Target, a DUF371 domain-containing protein (possibly just one domain of it): MDDAHTETVRARGHENVRGEHESTFEVTSDDWLTPAGDCILAVDADRTPADFSAEFVAACRDRNTTITARLEVAPVGSNGEAEPLVETITGRGDPELTFESDRSLVGRTSDYVDDRTVLVEADSAAVDVDRELVAALAEGADVTLTLTVE

Starting minibinder, 92 residues: GPKTVEEQALEKKEIAKEIVELIKKGKISLKIAFPILLPIVIWAIKKGIIKLKNQKKILKQIKDALKKGDKKTAKKKLIDLGNILSSPLNLR

A model of the two together, with the target as the first chain:
Amino acid sequence: MDDAHTETVRARGHENVRGEHESTFEVTSDDWLTPAGDCILAVDADRTPADFSAEFVAACRDRNTTITARLEVAPVGSNGEAEPLVETITGRGDPELTFESDRSLVGRTSDYVDDRTVLVEADSAAVDVDRELVAALAEGADVTLTLTVE
Amino acid sequence: GPKTVEEQALEKKEIAKEIVELIKKGKISLKIAFPILLPIVIWAIKKGIIKLKNQKKILKQIKDALKKGDKKTAKKKLIDLGNILSSPLNLR
């Protein structure tokens, strides 16, 4: 089912988004961020891995699956009329993914897994995200993250 | 006064970032980089920031690669470890 293979998270940027970490990106349910959190692209996430459906989680627990993270950012003041900024990051699933974090989600270019990890062997990290998109996040733009497993 | 957990985490994050850069530039022995990173792992486990069970695989991979002289694998996994320690930590 297409809906069983998709999870959506709504969040927002923050003035301290830097997007400079070389191996990860992160979206957190926390409502705060300092510049030290250089992997974090968005705060105030309305859902975390612990909220994802059992069907989505089961599909992701396979090293042969592809997991795609699509970030869609609505520039501040656009009122939905401007074309959103889009970034896509692609990695793979892994049998060790737990989806147990109720705080944040992380995509990784390595094969390391912890409770926050939602994809591994990603083709890019926070540092690779388009700087126009990062700048929009630094202005506090709304963001929708869509995770798709195939 | 004594440093807070947050101040300690920021210092350790910076150390991990520096070690990664030195590894990438070939300016540190891999056998020296590991003992520098390992106390940060232990500290983070003791503070509940990361879990021992999630580190066992990468730590074993590093130890085995160093023992065998497999510099390519040791370099990759030490960079991976340093990046785990520099972000995401639970402290922002």
């Amino acid at each position: 089912m297409d809906d069983a293979h998709t999870e959506t998270v709504r969040a927002r940027g923050h003035e301290n988004v830097r997007g400079e970490h070389e191996s990860t990106f992160e979206v957190t349910s926390d409502d705060w961020l300092t510049p030290a959190g250089d992997c974090i692209l968005a705060v105030d996430a309305d859902r975390t891995p612990a909220d994802f459906s059992a069907e989505f989680v089961a599909a992701c627990r396979d090293r042969n699956t592809t997991i795609t993270a699509r970030l869609e950012v609505a520039p501040v003041g656009s009122n939905g009329e401007a074309e959103p900024l889009v970034e896509t990051i692609t990695g793979r699933g892994d049998p060790e993914l737990t989806f147990e974090s109720d705080r944040s989600l992380v995509g990784r270019t390595s094969d390391y897994v912890d409770d926050r990890t939602v994809l591994v062997e990603a083709d890019s990290a926070a540092v690779d995200v388009d700087r126009e998109l990062v700048a929009a996040l630094a202005e506090g733009a709304d963001v929708t993250l869509t995770l798709t497993v195939e | 006064g004594p440093k807070t957990v947050e101040e300690q985490a920021l210092e350790k994050k910076e150390i991990a970032k520096e070690i990664v850069e030195l590894i990438k530039k070939g300016k540190i022995s891999l056998k020296i980089a590991f003992p520098i990173l390992l106390p940060i792992v232990i500290w983070a486990i003791k503070k509940g920031i990361i879990k021992l069970k999630n580190q066992k695989k990468i730590l074993k991979q590093i130890k085995d690669a160093l023992k065998k002289g497999d510099k390519k694998t040791a370099k990759k996994k030490l960079i991976d470890l340093g990046n785990i320690l520099s972000s995401p930590l639970n402290l922002r």

The site is mostly loop and rich in acidic residues. In the starting model, the binder's helix 1 presents lysines to target Glu22 and Asp38, while helix 4 runs from target His21 and Ser23 to Ser110, Asp111 and Tyr112. Helix 3 and a nearby loop meet target Tyr112, Asp114 and Asp115, and the binder's C-terminal tail reaches target Asp30, Trp32 and Arg103.

All structures and outcomes here come from computation, with no affinity measured. Each variant is built on and compared with the incumbent, the best design so far.

## Variant 1: positions 55 and 83

Q55S+N83Q comes out ahead in the prediction. In helix 3, Ser55 only grazes target Tyr112, giving up the hydrogen bond and packing of Gln55. In helix 4, Gln83 keeps the contact Asn83 had with target Ser23 and adds hydrogen bonds to His21 and Glu22, the former involving backbone. The longer amide's reach is a plausible cause, though neither mutation is tested alone. Both are carried forward.

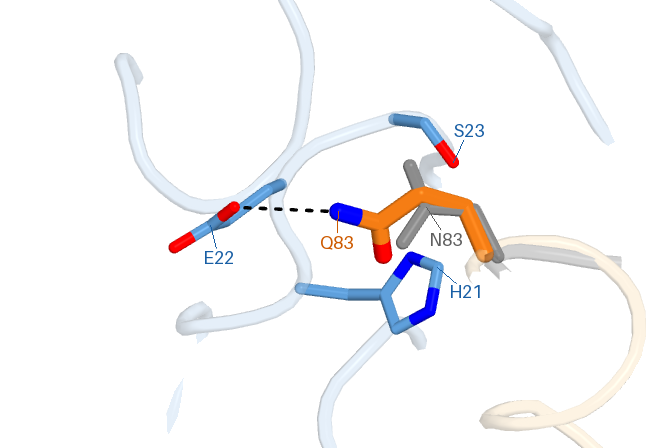
N83Q near target His21, Glu22 and Ser23, with the old side chain gray, the new one orange and target residues blue. Only one of the repeated predictions is pictured each time, with dashes for its possible hydrogen bonds; the text counts only contacts that most of the models share.

## Variant 2: positions 88 and 91

With P88G+L91I, the modelled interface improves. Pro88 in helix 4 has no lasting target contact, and Gly88 just brushes target Arg116. In the tail, Ile91 trades Leu91's faint contacts with target Trp32 and Arg103 for a backbone hydrogen bond to Thr34. Binder Gln83 also settles against target His21. Removing proline's constraint may let the end of the helix fit better, but the effects cannot be separated. This becomes the incumbent.

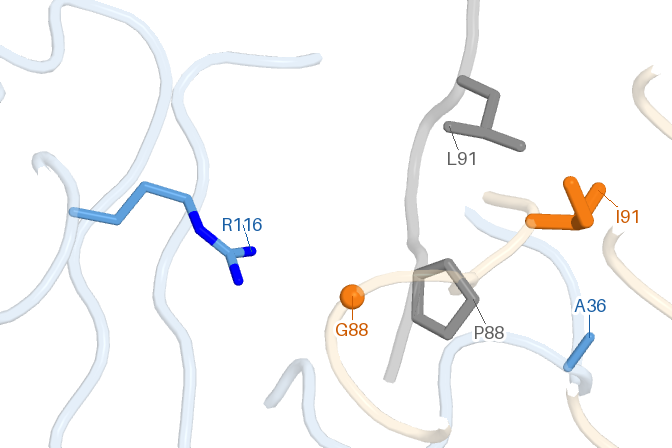
P88G+L91I with target Ala36 and Arg116, the old binder laid onto the new pose.

## Variant 3: position 51

K51Y is predicted to weaken binding. The binder's loop residue Lys51 forms a salt bridge with target Asp115, whereas uncharged Tyr51 finds no stable partner. Binder Gln83 also loses its packing against target His21. The lost charge pair is the likeliest cause, and Lys51 stays.

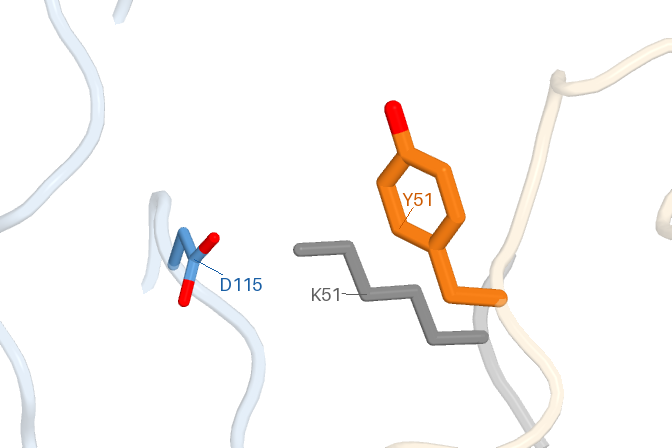
K51Y beside target Asp115.

## Variant 4: position 54

N54H leaves the prediction essentially unchanged. In helix 3, histidine rests against target Tyr112 and Asp114 just as asparagine does, suggesting that either polar side chain fits. Binder Arg92 gains a backbone hydrogen bond to target Thr34 without evident benefit. Asn54 is retained.

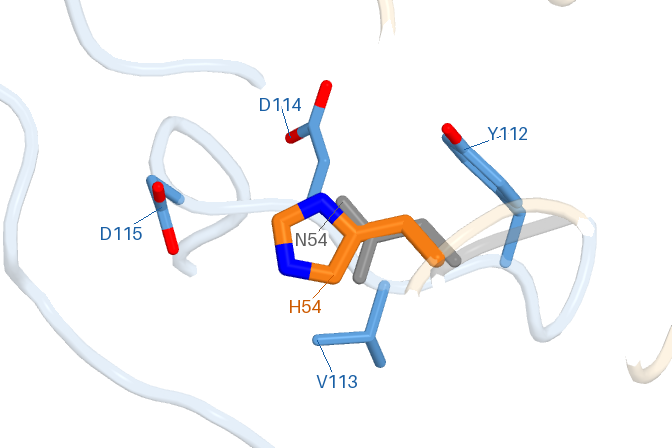
N54H with target Tyr112, Val113, Asp114 and Asp115.

## Variant 5: positions 77 and 90

K77R+N90M comes out level with the incumbent. Arg77 in helix 4 preserves the positive charge and the salt bridge to target Asp111. In the tail, Met90 extends Asn90's contact with target Gly37 to Cys39, while binder Asp80 loses its contact with target Ser110. Small gains and losses may cancel, and neither mutation is kept.

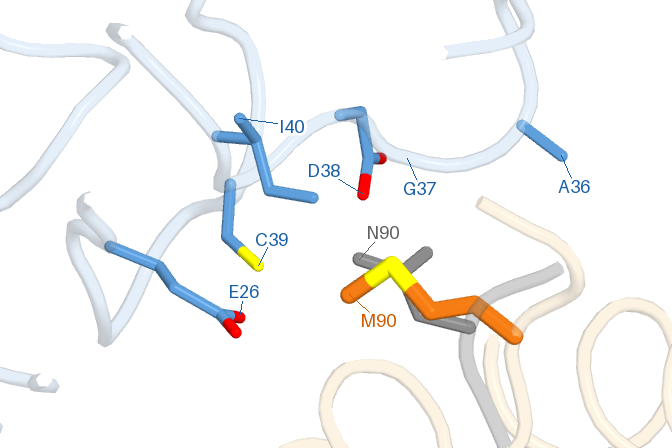
N90M among target Glu26, Ala36, Gly37, Asp38, Cys39 and Ile40.

## Variant 6: positions 77 and 92

The modelled interface deteriorates sharply with K77H+R92S. His77, shorter than lysine and mostly neutral, no longer engages target Asp111. The binder's terminal Arg92 forms salt bridges with target Glu26 and Asp30 and lies against Trp32, Ile40 and Arg103, whereas Ser92 retains only Trp32. Either loss could be responsible on this evidence, and the pair is dropped.

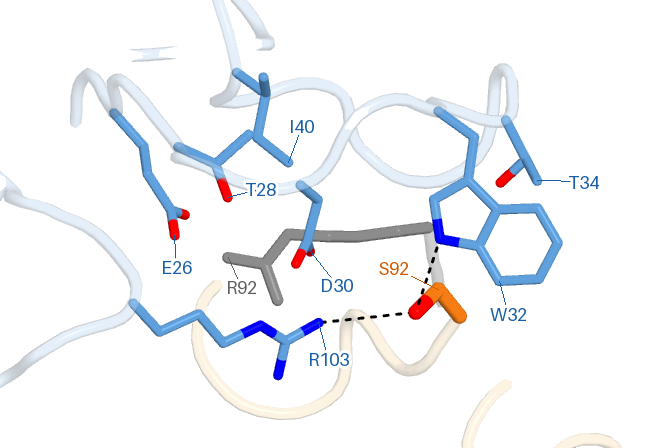
R92S with target Glu26, Thr28, Asp30, Trp32, Thr34, Ile40 and Arg103.

## Variant 7: position 92

R92E makes no appreciable difference to predicted binding. Glu92 also keeps only the contact with target Trp32, so the arginine's salt bridges appear dispensable. Their benefit may be offset by Arg92's closeness to the like-charged target Arg103 and Arg116. This points toward position 77 as the problem in variant 6, although serine and glutamate need not behave alike. Arg92 remains.

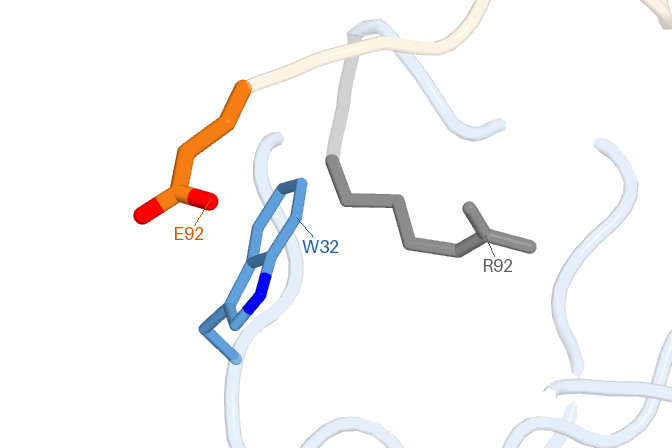
R92E beside target Trp32, the old binder laid onto the new pose.

## Variant 8: positions 77 and 92

K77Y+R92Q falls far behind in the prediction. The binder cannot be placed reliably, so the new contacts are unknown. Tyrosine cannot reproduce Lys77's salt bridge to target Asp111, and glutamine removes the charge at 92. Since R92E is tolerated, position 77 is again the stronger suspect. The incumbent stands.

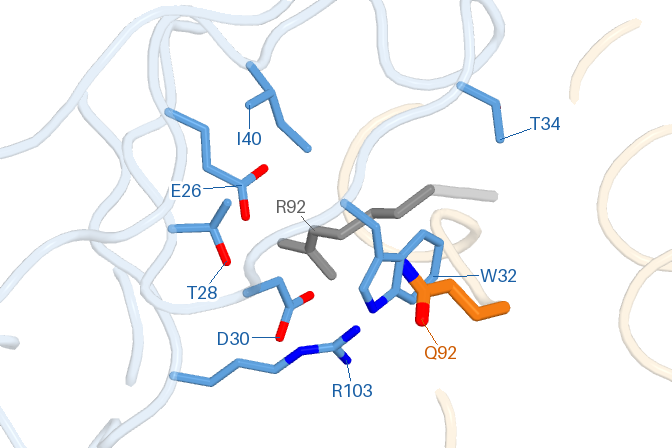
R92Q laid onto the earlier design's pose, with target Glu26, Thr28, Asp30, Trp32, Thr34, Ile40 and Arg103.

## Variant 9: position 51

The modelled interaction gets weaker with K51D. The salt bridge to target Asp115 disappears, and Asp51 makes no lasting contact in its place. New backbone hydrogen bonding between binder Arg92 and target Thr34 does not compensate. With both an aromatic and an acidic replacement behind, this position seems to need its positive charge, and Lys51 is kept.

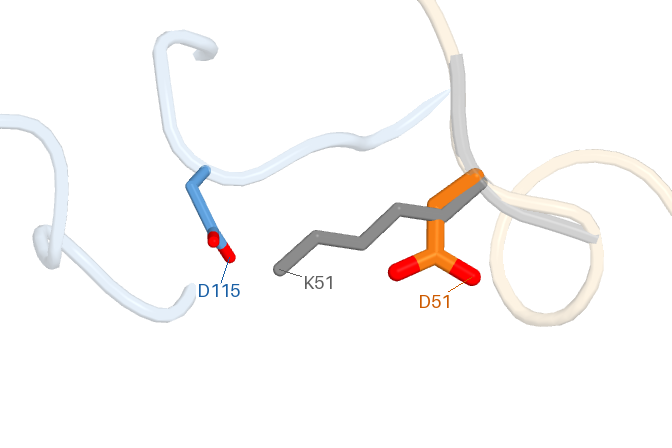
K51D beside target Asp115.

## Variant 10: position 13

K13M neither helps nor hurts in the prediction. Lys13 in helix 1 has a salt bridge to target Asp38 and a hydrogen bond to the backbone of Ala36, while Met13 merely skims Ala36. Binder Lys17, one turn along, also pairs with Asp38 and may make Lys13 redundant. The mutation is not adopted.

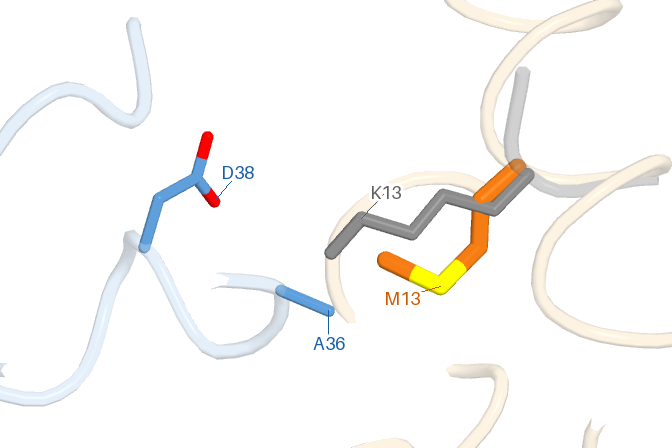
K13M near target Ala36 and Asp38.

## Variant 11: position 80

D80L is predicted to impair binding severely. Leu80 in helix 4 touches target Ser110 as Asp80 does, but its neighbours suffer: Lys77 loses its salt bridge to target Asp111, and Gln83 and Ser87 no longer lie against target His21. Aspartate may help orient Lys77 and seat the helix in a way that hydrophobic leucine cannot. Asp80 stays.

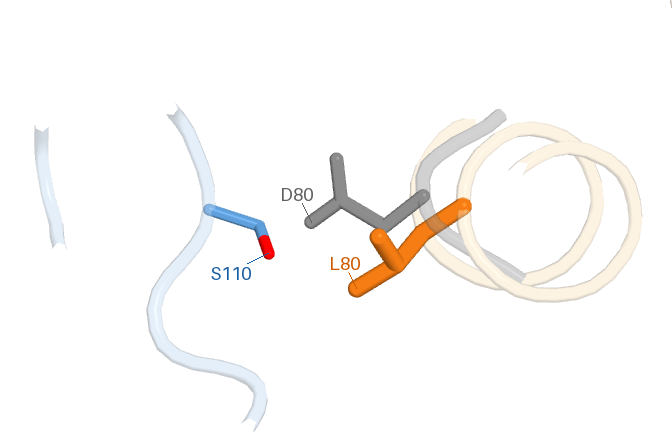
D80L beside target Ser110.

## Variant 12: positions 86 and 92

S86N+R92Y comes out well behind in the prediction. Asn86 in helix 4 keeps the serine's hydrogen bond to target His21 and adds packing there. Tyr92 contacts target Trp32 and Ile40 without the arginine's salt bridges, and binder Lys17 loses its pairing with target Asp38. Because R92E sheds the tail's salt bridges harmlessly, these contacts do not clearly explain so large a drop. Both mutations are discarded.

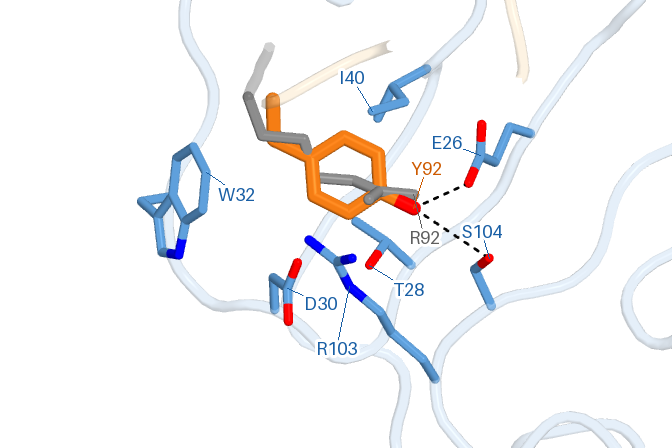
R92Y with target Glu26, Thr28, Asp30, Trp32, Ile40, Arg103 and Ser104.

## Variant 13: position 91

I91N is predicted to strengthen binding. Ile91's backbone hydrogen bond to target Thr34 is lost, and Asn91 has no persistent target contact, so the contacts do not account for the gain. A small polar residue may simply suit an exposed tail position better than a hydrophobic one. This variant takes over as the incumbent.

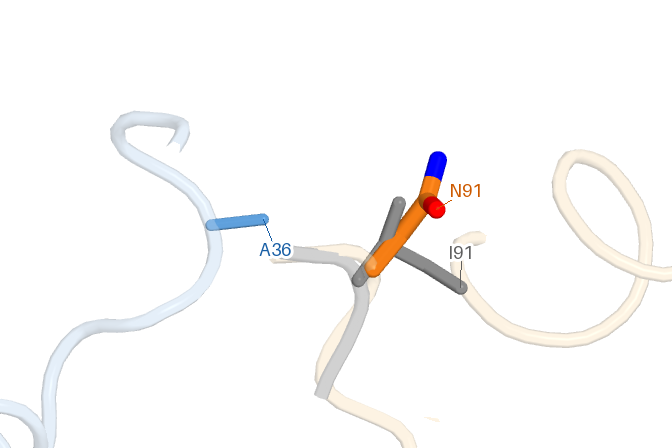
I91N near target Ala36.

## Variant 14: position 80

With D80Y, the modelled interaction gets much weaker. Tyr80 keeps the contact with target Ser110, leans on Tyr112, and hydrogen-bonds to Asp111 and the Tyr112 backbone. Yet binder Lys77 again loses its salt bridge to Asp111, Gln83 its packing against target His21, and Ser87 its backbone hydrogen bond to His21. As with leucine, a larger, uncharged residue appears to unseat helix 4, and the extra local contacts do not make up for it. Asp80 is retained.

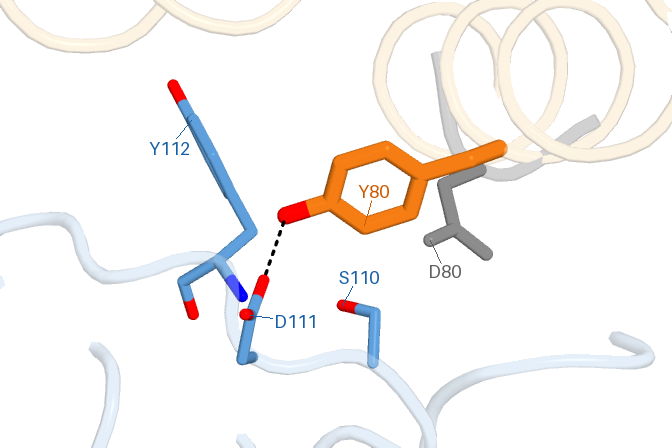
D80Y with target Ser110, Asp111 and Tyr112.

## Variant 15: positions 21 and 91

The modelled interface deteriorates with E21Y+N91K. In helix 1, replacing binder Glu21 removes a like-charge approach to target Glu22, but Tyr21 finds no partner. Lys91 restores the backbone hydrogen bond to target Thr34 that Asn91 lacks. Both changes look harmless or helpful, so the contacts leave the result unexplained. Neither is carried forward.

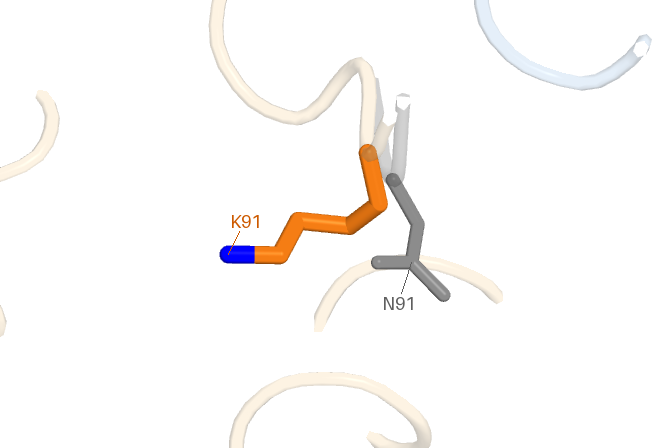
N91K, with no target residue close enough to be drawn.

## Variant 16: positions 17 and 24

K17L+K24F is predicted to weaken binding greatly. No dependable pose emerges for this variant. In the incumbent, these helix 1 lysines pair with target Asp38 and Glu22 respectively, which hydrophobic side chains cannot do. At least one probably anchors the helix, though the double mutation does not show which. Both lysines stay.

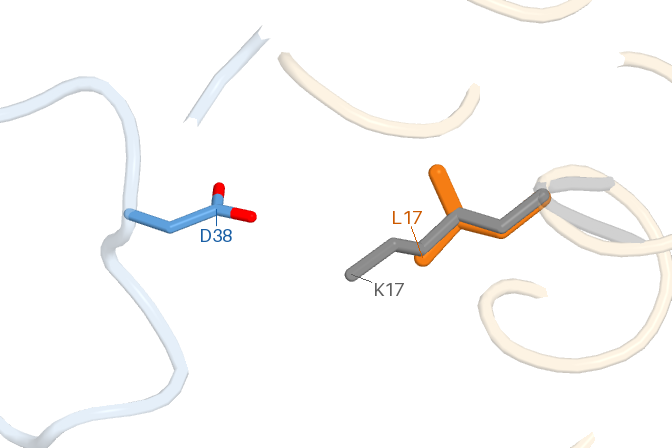
K17L laid onto the earlier design's pose, with target Asp38.

## Variant 17: positions 10 and 13

L10F+K13E comes out far behind in the prediction. In helix 1, Leu10 lightly contacts target Ala36 and Lys13 pairs with Asp38. The pose now shifts, with Phe10 against target Arg116 and Glu13 forming a salt bridge to it. Binder Ser87 loses contacts with target His21 and Thr24, and Arg92 its salt bridge to Glu26. Since K13M is tolerated, repulsion from Asp38 or the bulk of Phe10 is a likelier cause than the missing lysine. The incumbent is unchanged.

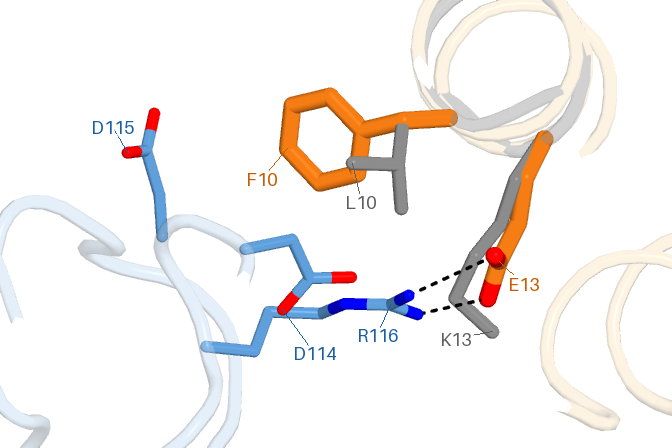
L10F+K13E with target Asp114, Asp115 and Arg116, the old binder laid onto the new pose.

## The resulting design

The best design overall is variant 13, carrying Q55S+N83Q+P88G+L91N relative to the start. It comes out far ahead of the starting design in the prediction, with a confidently modelled interface.

Final sequence: GPKTVEEQALEKKEIAKEIVELIKKGKISLKIAFPILLPIVIWAIKKGIIKLKNSKKILKQIKDALKKGDKKTAKKKLIDLGQILSSGLNNR

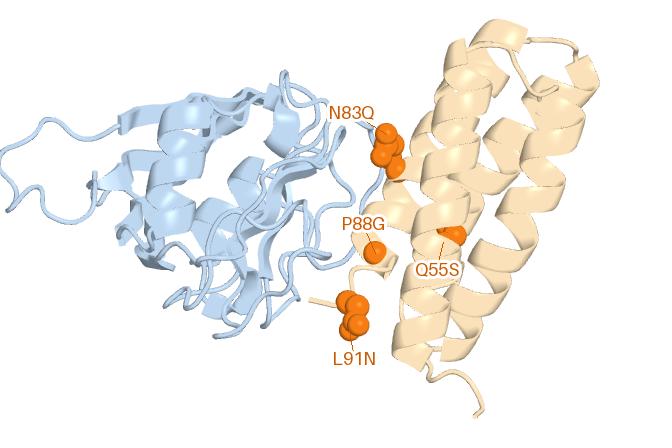
The whole final complex, with the target pale blue, the binder pale orange and side chains that differ from the start as orange spheres.

## What this target wants

The predictions favor positive side chains facing the target's acidic loops. Binder Lys51 opposite target Asp115 has the most direct support. Evidence from paired mutations also favors lysine or arginine at binder position 77, opposite Asp111, and keeping Lys17 and Lys24, opposite Asp38 and Glu22.

Helix 4 appears to carry the core of the interface. The predictions favor aspartate at binder position 80, with polar Gln83, Ser86 and Ser87 around target His21. Binder Ile84, never varied, lies against target Tyr112. Gly88, like Ser55 in helix 3, arrives in a favorable pair and has no separate evidence.

In the tail, asparagine is preferred to isoleucine at binder position 91, and Arg92 matters less than its contacts suggest. Methionine at 13, histidine at 54 and glutamate at 92 are each tolerated without gain.

The predictions argue against bulky uncharged residues at binder position 80, removing the positive charge at 51 or 77, making both 17 and 24 hydrophobic, and combining Phe10 with Glu13. They also caution against the pairs S86N+R92Y and E21Y+N91K, for reasons the contacts leave unclear.